Mutations in a nanobody designed against a RapZ C-terminal domain-containing protein

The target was a RapZ C-terminal domain-containing protein from Corynebacterium.

Target sequence: MITIISIGKKYDQPQPCDIHLDATEWPTPPPGHRKADGRHPAIQTSVLTRNPIIFEHLLLTAQFAQRLAQEQDQVTVVIECSEGIHRSVAGAEALLAYVTELGEEATVFHRDLGRRSA

Starting nanobody, numbered sequentially along the chain: QVQLVESGGGLVQAGDSLRLSCAASGRTLSLIIMGWFRQAPGKERERVASIFTINGDPDYADSVKGRFTISRDNAKRTLYLQMNTLKPEDTAVYYCAAKDFYKRLYWGQGTQVTVSS

The two are predicted to dock like this:
């Protein structure tokens, strides 16, 4: 089982994990899109397509998570950005898509979406 | 390397539907965008529809909105174009295309779609 958790640096420390990604330097979504969060396809597209290396990083992460899942029953991946709303959420959704396409059972949890202020 | 193979083209009457398929093989997880282009005789190749592979986010040319639907079956690594309410102006060679992480473009051989009046 692979568990993917998105978090914001603004809040609590990262939980213990096997793999940690820092998405703080990833492109931010345009101002007109910031009312939505990283679960929305338009946010994912705007964040992820601006730098193709992000896709490669996520695919390599998914493959490493798959390899660890052969050695242990639980694999935890934490993806972090500043607020835990857009970049880390979009990255976590994309990572879920990759690990699922690789044939792995996975879940995603967006730790800090409920903590968003208006 | 990625290989793309189209199928499903043919001769149909105006108002008919047709479904194109594009089978992808090779390093398909490296693909970030897939799409359909078409080229009619004497015209430039134009984008018909595209889809973002990771989340299925589609985009359509204005001329096909509401009539065509792009989709992808991730398990079969197959891209589809459902073409409804076909018009004679949809007559063209349809090409499957994809772009990978490194912005490399891959093209299929094309499949002919002919829509008679």
């Amino acid at each position: 089982m692979i568990t993917i958790i998105s978090i914001g640096k603004k809040y609590d420390q990262p939980q213990p994990c096997d793999i940690h990604l820092d998405a703080t330097e990833w492109p931010t979504p345009p101002p007109g899109h910031r009312k939505a969060d990283g679960r929305h396809p338009a946010i994912q597209t705007s964040v992820l397509t601006r730098n193709p290396i992000i896709f490669e990083h996520l695919l390599l992460t998914a493959q490493f998570a798959q390899r660890l899942a052969q050695e242990q029953d639980q694999v935890t991946v934490v993806i972090e950005c500043s607020e835990g709303i857009h970049r880390s959420v979009a990255g976590a959704e994309a990572l879920l898509a990759y690990v699922t396409e690789l044939g792995e059972e996975a879940t995603v949890f967006h730790r800090d979406l409920g903590r968003r202020s208006a | 390397q990625v290989q793309l193979v189209e199928s499903g083209g043919g001769l149909v009457q105006a108002g008919d539907s047709l479904r194109l398929s594009c089978a992808a093989s090779g390093r398909t997880l490296s693909l970030i965008i897939m799409g359909w282009f078409r080229q009619a005789p004497g015209k430039e190749r134009e984008r018909v529809a595209s889809i973002f592979t990771i989340n299925g986010d589609p985009d359509y040319a204005d001329s096909v909105k509401g009539r065509f639907t792009i989709s992808r079956d991730n398990a079969k690594r197959t891209l589809y174009l459902q073409m409804n309410t076909l018009k004679p102006e949809d007559t063209a060679v349809y090409y499957c295309a994809a772009k990978d992480f490194y912005k490399r473009l891959y093209w299929g051989q094309g499949t002919q779609v002919t829509v008679s009046s």

All structures and binding effects described here were computed, and none was measured.

1. The first design, L29K in CDR1, was expected to reduce affinity sharply. The original leucine lay against Leu59, Glu101 and Leu102 of the target, whereas the lysine variant could not be placed reliably. Despite the nearby glutamate, a charged side chain probably suited this largely nonpolar patch poorly.

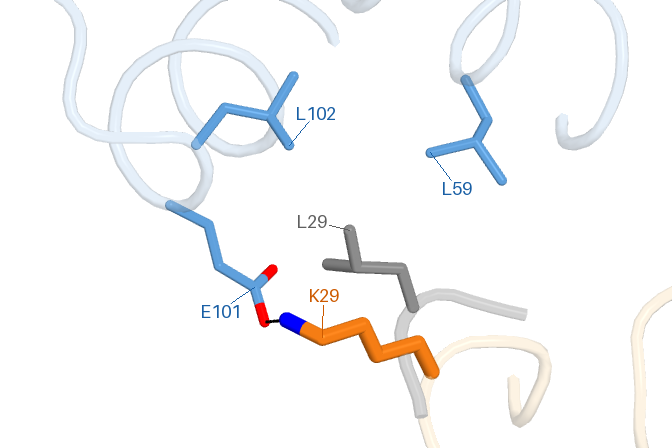
L29K beside target Leu59, Glu101 and Leu102, with the old side chain in gray, the new in orange and target residues in blue. Dashes in these pictures mark polar contacts in a single prediction; some don't hold up in repeat predictions, and the text doesn't count them.

2. L29D was also strongly disfavored by the calculation, and no dependable binding mode emerged. Aspartate would offer little to the target's two leucines and might repel its Glu101. With both charges disfavored, the position appeared to need hydrophobic character, and Leu29 was kept.

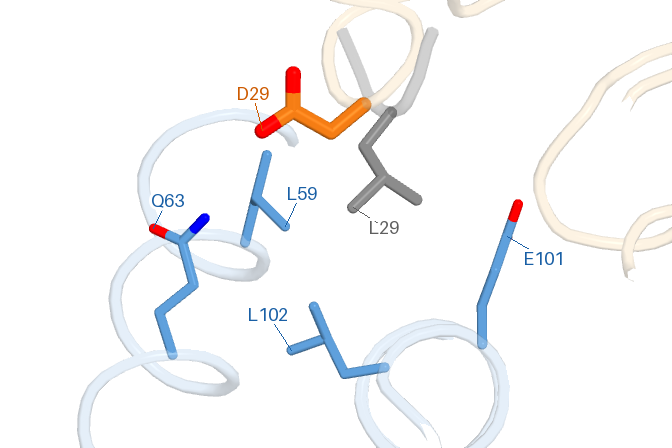
L29D overlaid on the parent pose, with target Leu59, Gln63, Glu101 and Leu102.

3. In CDR3, F101A was predicted to be damaging. The phenylalanine had rested on Phe55, Glu56 and Leu59 along a target helix. The variant's orientation was uncertain, perhaps because a methyl group could not cover the same surface as the ring.

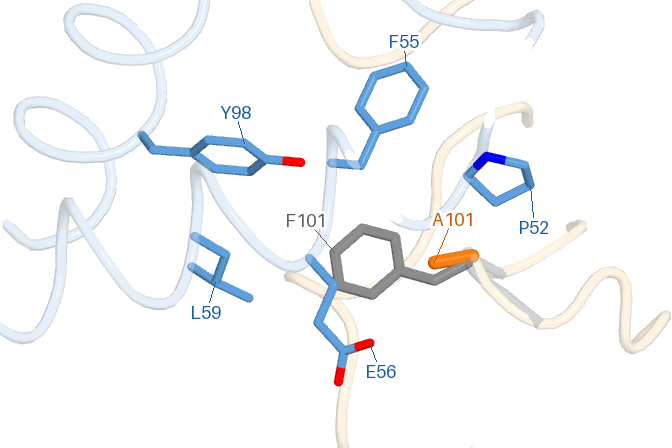
F101A overlaid on the parent pose, with target Phe55, Glu56 and Leu59.

4. Combining L29Y with I54V and N55V in CDR2 was expected to reduce affinity greatly. In the parent sequence, Ile54 touched target Ala94, Ala97 and Tyr98, while Asn55 hydrogen-bonded to target Gln44 and the backbone of Pro41. Valine cannot make those side-chain bonds, and tyrosine may have crowded the Leu29 site, but without a credible model the loss could not be assigned to one mutation.

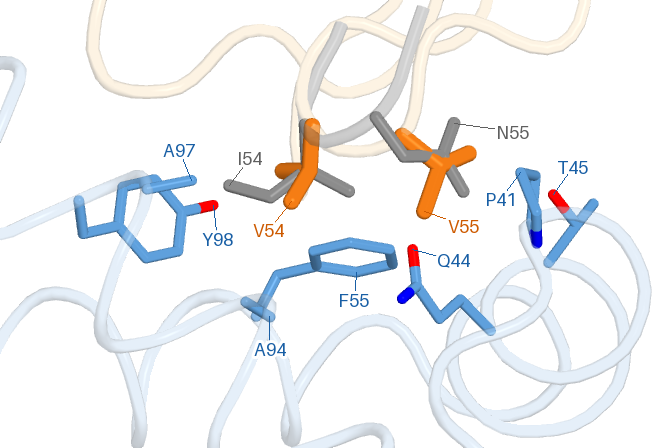
I54V and N55V overlaid on the parent pose, with target Pro41, Gln44, Ala94, Ala97 and Tyr98.

5. The calculation disfavored I32Y, I54S and Y102N together. In the parent, Ile32 of CDR1 touched target Phe55, and Tyr102 of CDR3 hydrogen-bonded to target Glu56. Serine would remove nonpolar surface from position 54, and asparagine might not reach the glutamate. The variant had no well-defined pose, and the three effects could not be separated.

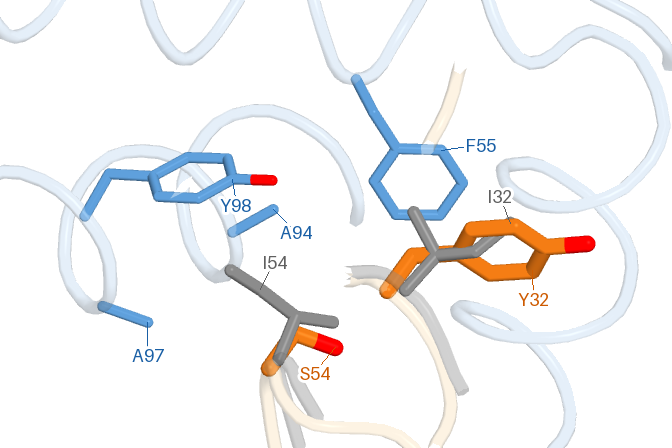
I54S and I32Y overlaid on the parent pose, with target Phe55, Ala94, Ala97 and Tyr98.

6. F52M, in CDR2, was predicted to be advantageous and was adopted into the parent sequence. Methionine preserved the phenylalanine's contacts with target Thr45, Thr49 and Phe55, and the nanobody's Tyr102 gained a contact with target Ile53. In this pose, a flexible hydrophobic chain may have let the surfaces settle together more easily than a rigid ring.

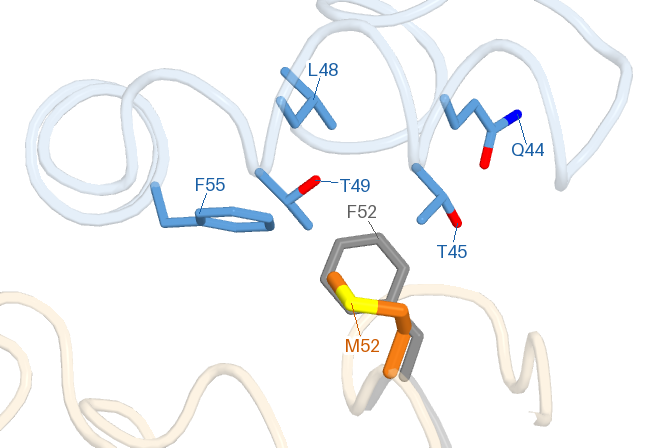
F52M with target Thr45, Thr49 and Phe55.

7. The combination of I32F, I54V and N55M was predicted to be tolerated, with about the same affinity, and was not carried forward. Phe32 added target Thr49 to the isoleucine's contacts with Pro52 and Phe55, while the shorter Val54 lost target Ala94. Met55 gave up the asparagine's hydrogen bonds and lay against target Gln44, Glu93 and Ala94. The nanobody's Leu29 also drew away from target Leu59 and Glu101, so gains and losses may have canceled.

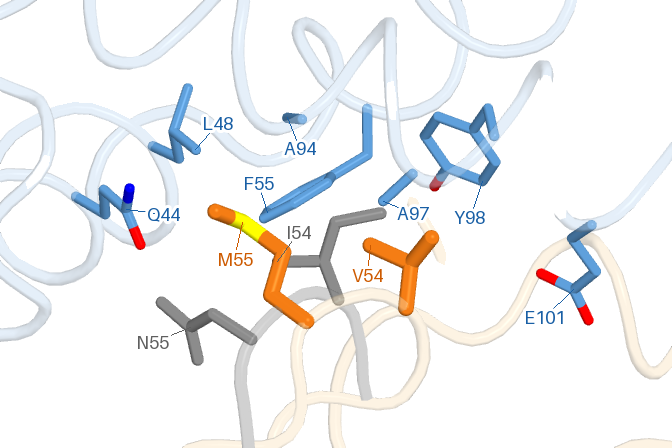
I54V and N55M with target Gln44, Phe55, Ala94, Ala97 and Tyr98.

8. A design carrying L29D, D57R and F101M was predicted to be severely damaging, and its placement was unresolved. In the parent, Asp57 of CDR2 touched target Pro41 and hydrogen-bonded to Thr45. Arginine reversed its charge, and methionine replaced the ring that met target Phe55. Since L29D had been strongly disfavored alone, little could be inferred about the other two mutations.

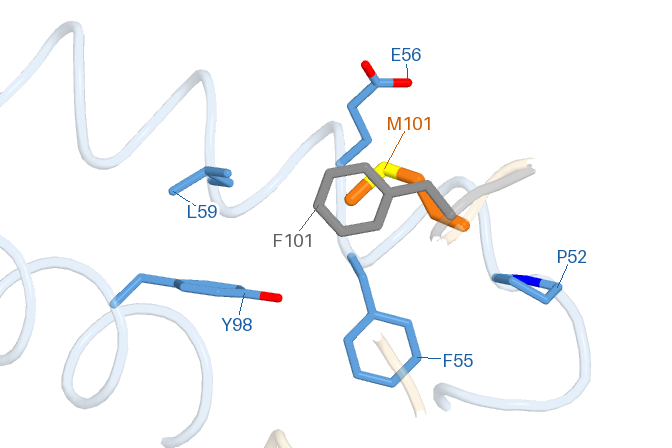
F101M overlaid on the parent pose, with target Phe55, Glu56 and Leu59.

9. N55S was expected to reduce affinity. Asparagine had hydrogen-bonded to target Gln44, Thr45 and the Pro41 backbone, whereas serine, probably too short for this network, only touched Pro41. The nanobody's Met52 also lost target Thr45 and Thr49, and Ile32 lost target Pro52. New contacts from Leu29 to target Leu102 and from Tyr102 to target Pro52 apparently did not compensate.

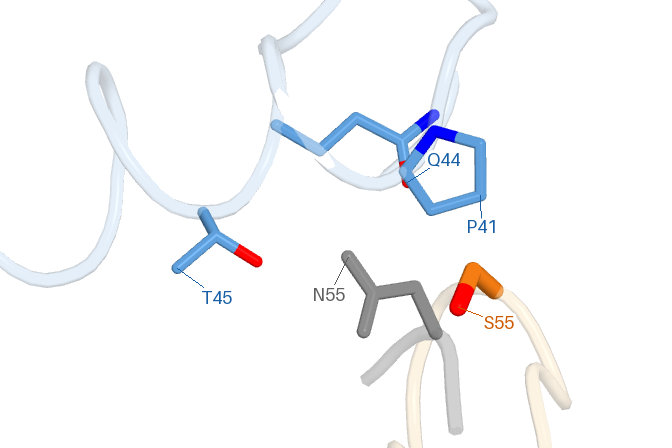
N55S with target Pro41, Gln44 and Thr45.

10. The calculation strongly disfavored F101L, which yielded no trustworthy complex. Leucine is hydrophobic but lacks the broad, flat face that phenylalanine presented to target Phe55, Glu56 and Leu59. In this pose, shape seemed to matter as well as hydrophobicity.

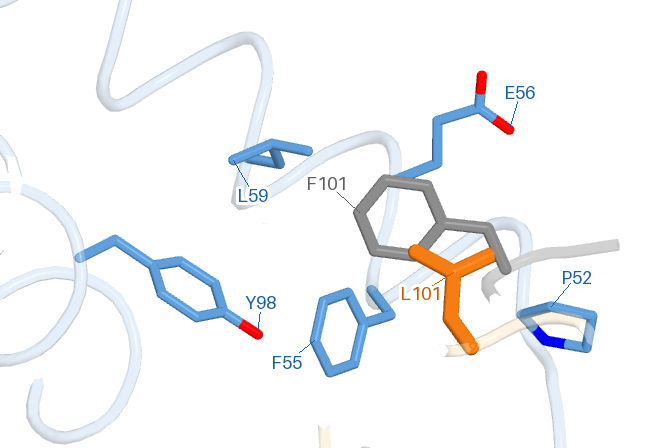
F101L with target Phe55, Glu56 and Leu59.

11. F101V was likewise expected to reduce affinity substantially, and the nanobody's position was again uncertain. Valine is shorter still and probably could not span the target surface from Phe55 to Leu59 in the parent's orientation.

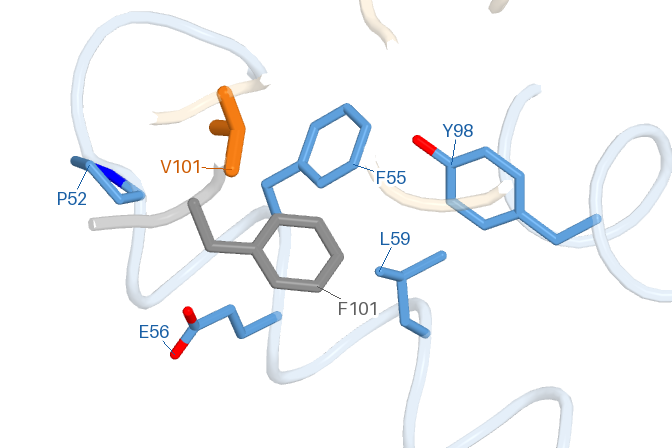
F101V with target Pro52, Phe55, Glu56 and Leu59.

12. N55A was predicted to be highly damaging. No reliable pose was found, but alanine has no polar side-chain atoms to continue the bonds to target Pro41, Gln44 and Thr45. Together with N55S, this suggested that a small side chain here left CDR2 poorly anchored in the parent sequence.

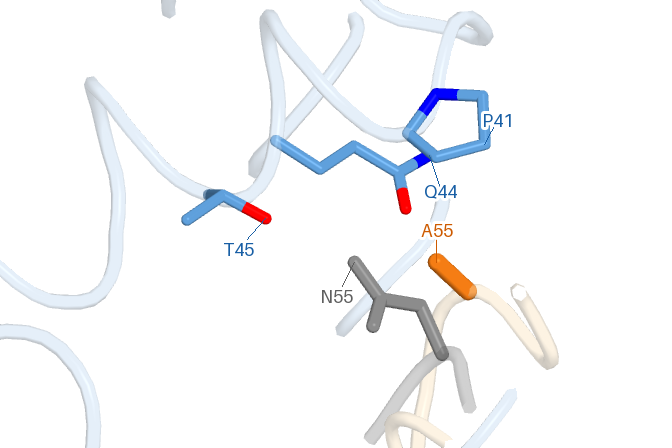
N55A with target Pro41, Gln44 and Thr45.

13. Together, M52L, I54V and F101V were strongly disfavored by the calculation, leaving the binding mode undetermined. Leucine introduced a branch where methionine met target Thr45, Thr49 and Phe55, and Val54 shortened the side chain facing target Ala94, Ala97 and Tyr98. F101V had caused a large predicted loss alone, and the accompanying mutations did not repair it.

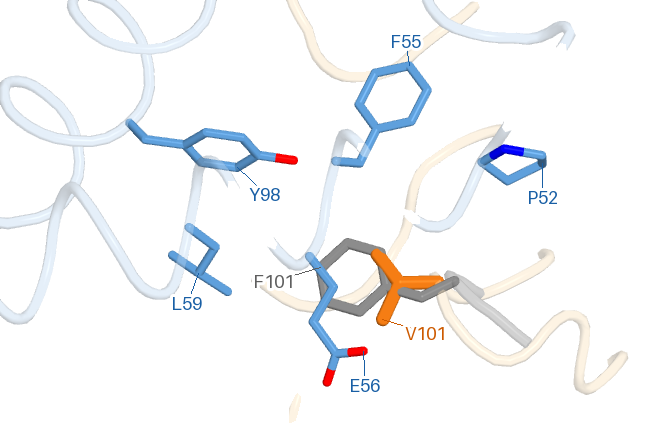
F101V overlaid on the parent pose, with target Phe55, Glu56 and Leu59.

14. N55A, D57R and F101V in combination were expected to enhance affinity, and this design became the parent sequence. The nanobody shifted on the target. Ala55 and Arg57 touched target Pro41 without their predecessors' hydrogen bonds, and Val101 retained target Phe55 but not Glu56 or Leu59. In CDR1, Arg27 formed a salt bridge with target Glu56, and Leu29 and Ser30 reached target Phe55, while Leu29 lost target Leu59 and Ile32 lost target Pro52 and Phe55. N55A and F101V had each been strongly disfavored alone, so the gain probably depended on the new orientation. D57R was never tried alone and could not be credited separately.

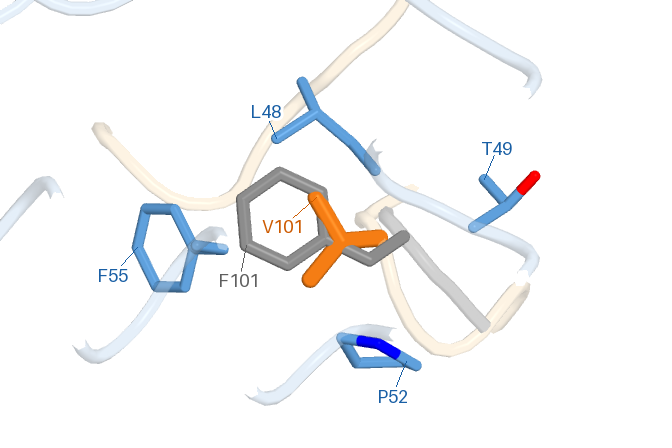
F101V, with the previous nanobody overlaid on this design's pose, beside target Leu48, Thr49, Pro52 and Phe55.

15. G56N, in CDR2, was favored by the calculation and retained. Neither glycine nor asparagine made a persistent contact with the target, although the nanobody's Val101 gained one with target Pro52. The contacts did not clearly explain the result; replacing a flexible glycine may have altered the loop's preferred shape.

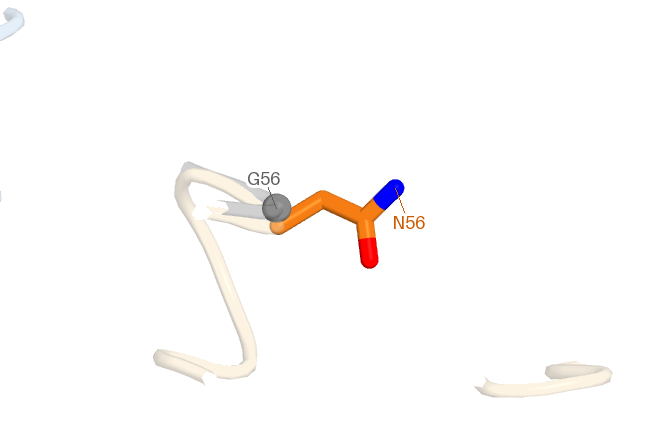
G56N, with no target residue near enough to be drawn.

16. M52F, which restored the starting residue, was predicted to be advantageous and was kept. Both side chains touched target Pro41, and the nanobody's Val101 lost target Pro52, so the contacts alone did not account for the gain. Since the shift, position 52 had faced a different surface from that in design 6. Aromatic rings often stack well against proline, which may explain the reversed preference.

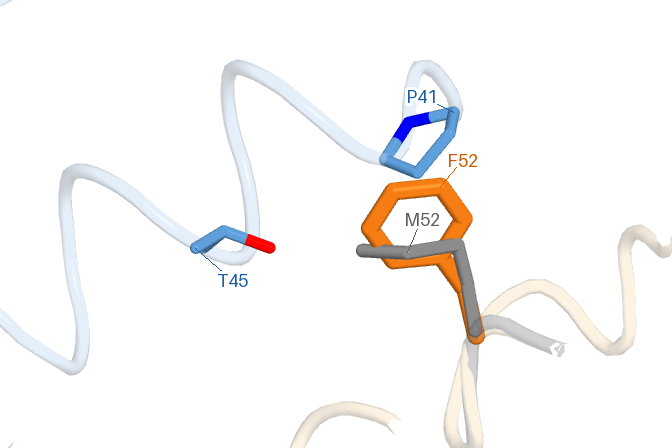
M52F with target Pro41 and Thr45.

Design 16 was the best overall, with a confidently modeled interface and far better predicted binding than the starting nanobody. It differed from the start by N55A, G56N, D57R and F101V.

Final sequence: QVQLVESGGGLVQAGDSLRLSCAASGRTLSLIIMGWFRQAPGKERERVASIFTIANRPDYADSVKGRFTISRDNAKRTLYLQMNTLKPEDTAVYYCAAKDVYKRLYWGQGTQVTVSS

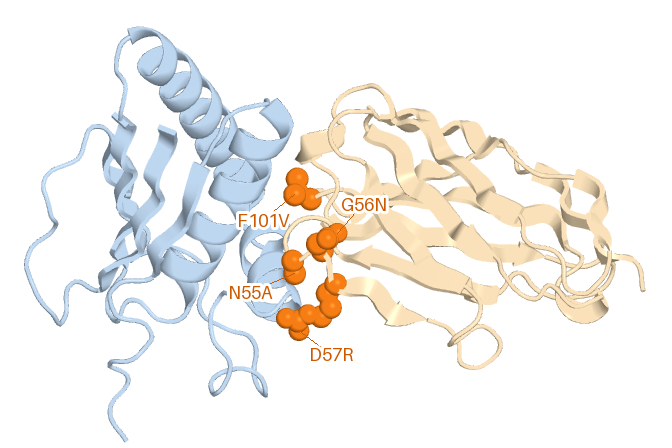
The final complex, with the target in pale blue, the nanobody in pale orange and side chains that differ from the start as orange spheres.

The predictions favored a binder that covered the target's nonpolar helical surface and placed polar partners beside its glutamates. In the final model, hydrophobic Leu29 met target Phe55, Tyr98, Glu101 and Leu102, and Ile54 met target Gln44, Glu93, Ala94 and Ala97. Val101 lay against target Leu48 and Phe55, while Phe52, Ala55 and Arg57 gathered around target Pro41. The nanobody's Arg27 and Tyr102 engaged target Glu56, and framework Arg72 formed a salt bridge with target Glu101, although none of these three was mutated alone.

The calculations argued against a charge at nanobody position 29, and the other preferences depended on the pose. The original orientation favored methionine at 52, asparagine over smaller residues at 55, and phenylalanine at 101. The shifted orientation favored phenylalanine at 52 and asparagine at 56, and accommodated alanine at 55 and valine at 101 alongside arginine at 57. The predictions therefore favor keeping those last three together, and avoiding small side chains at 55 or 101 as isolated mutations.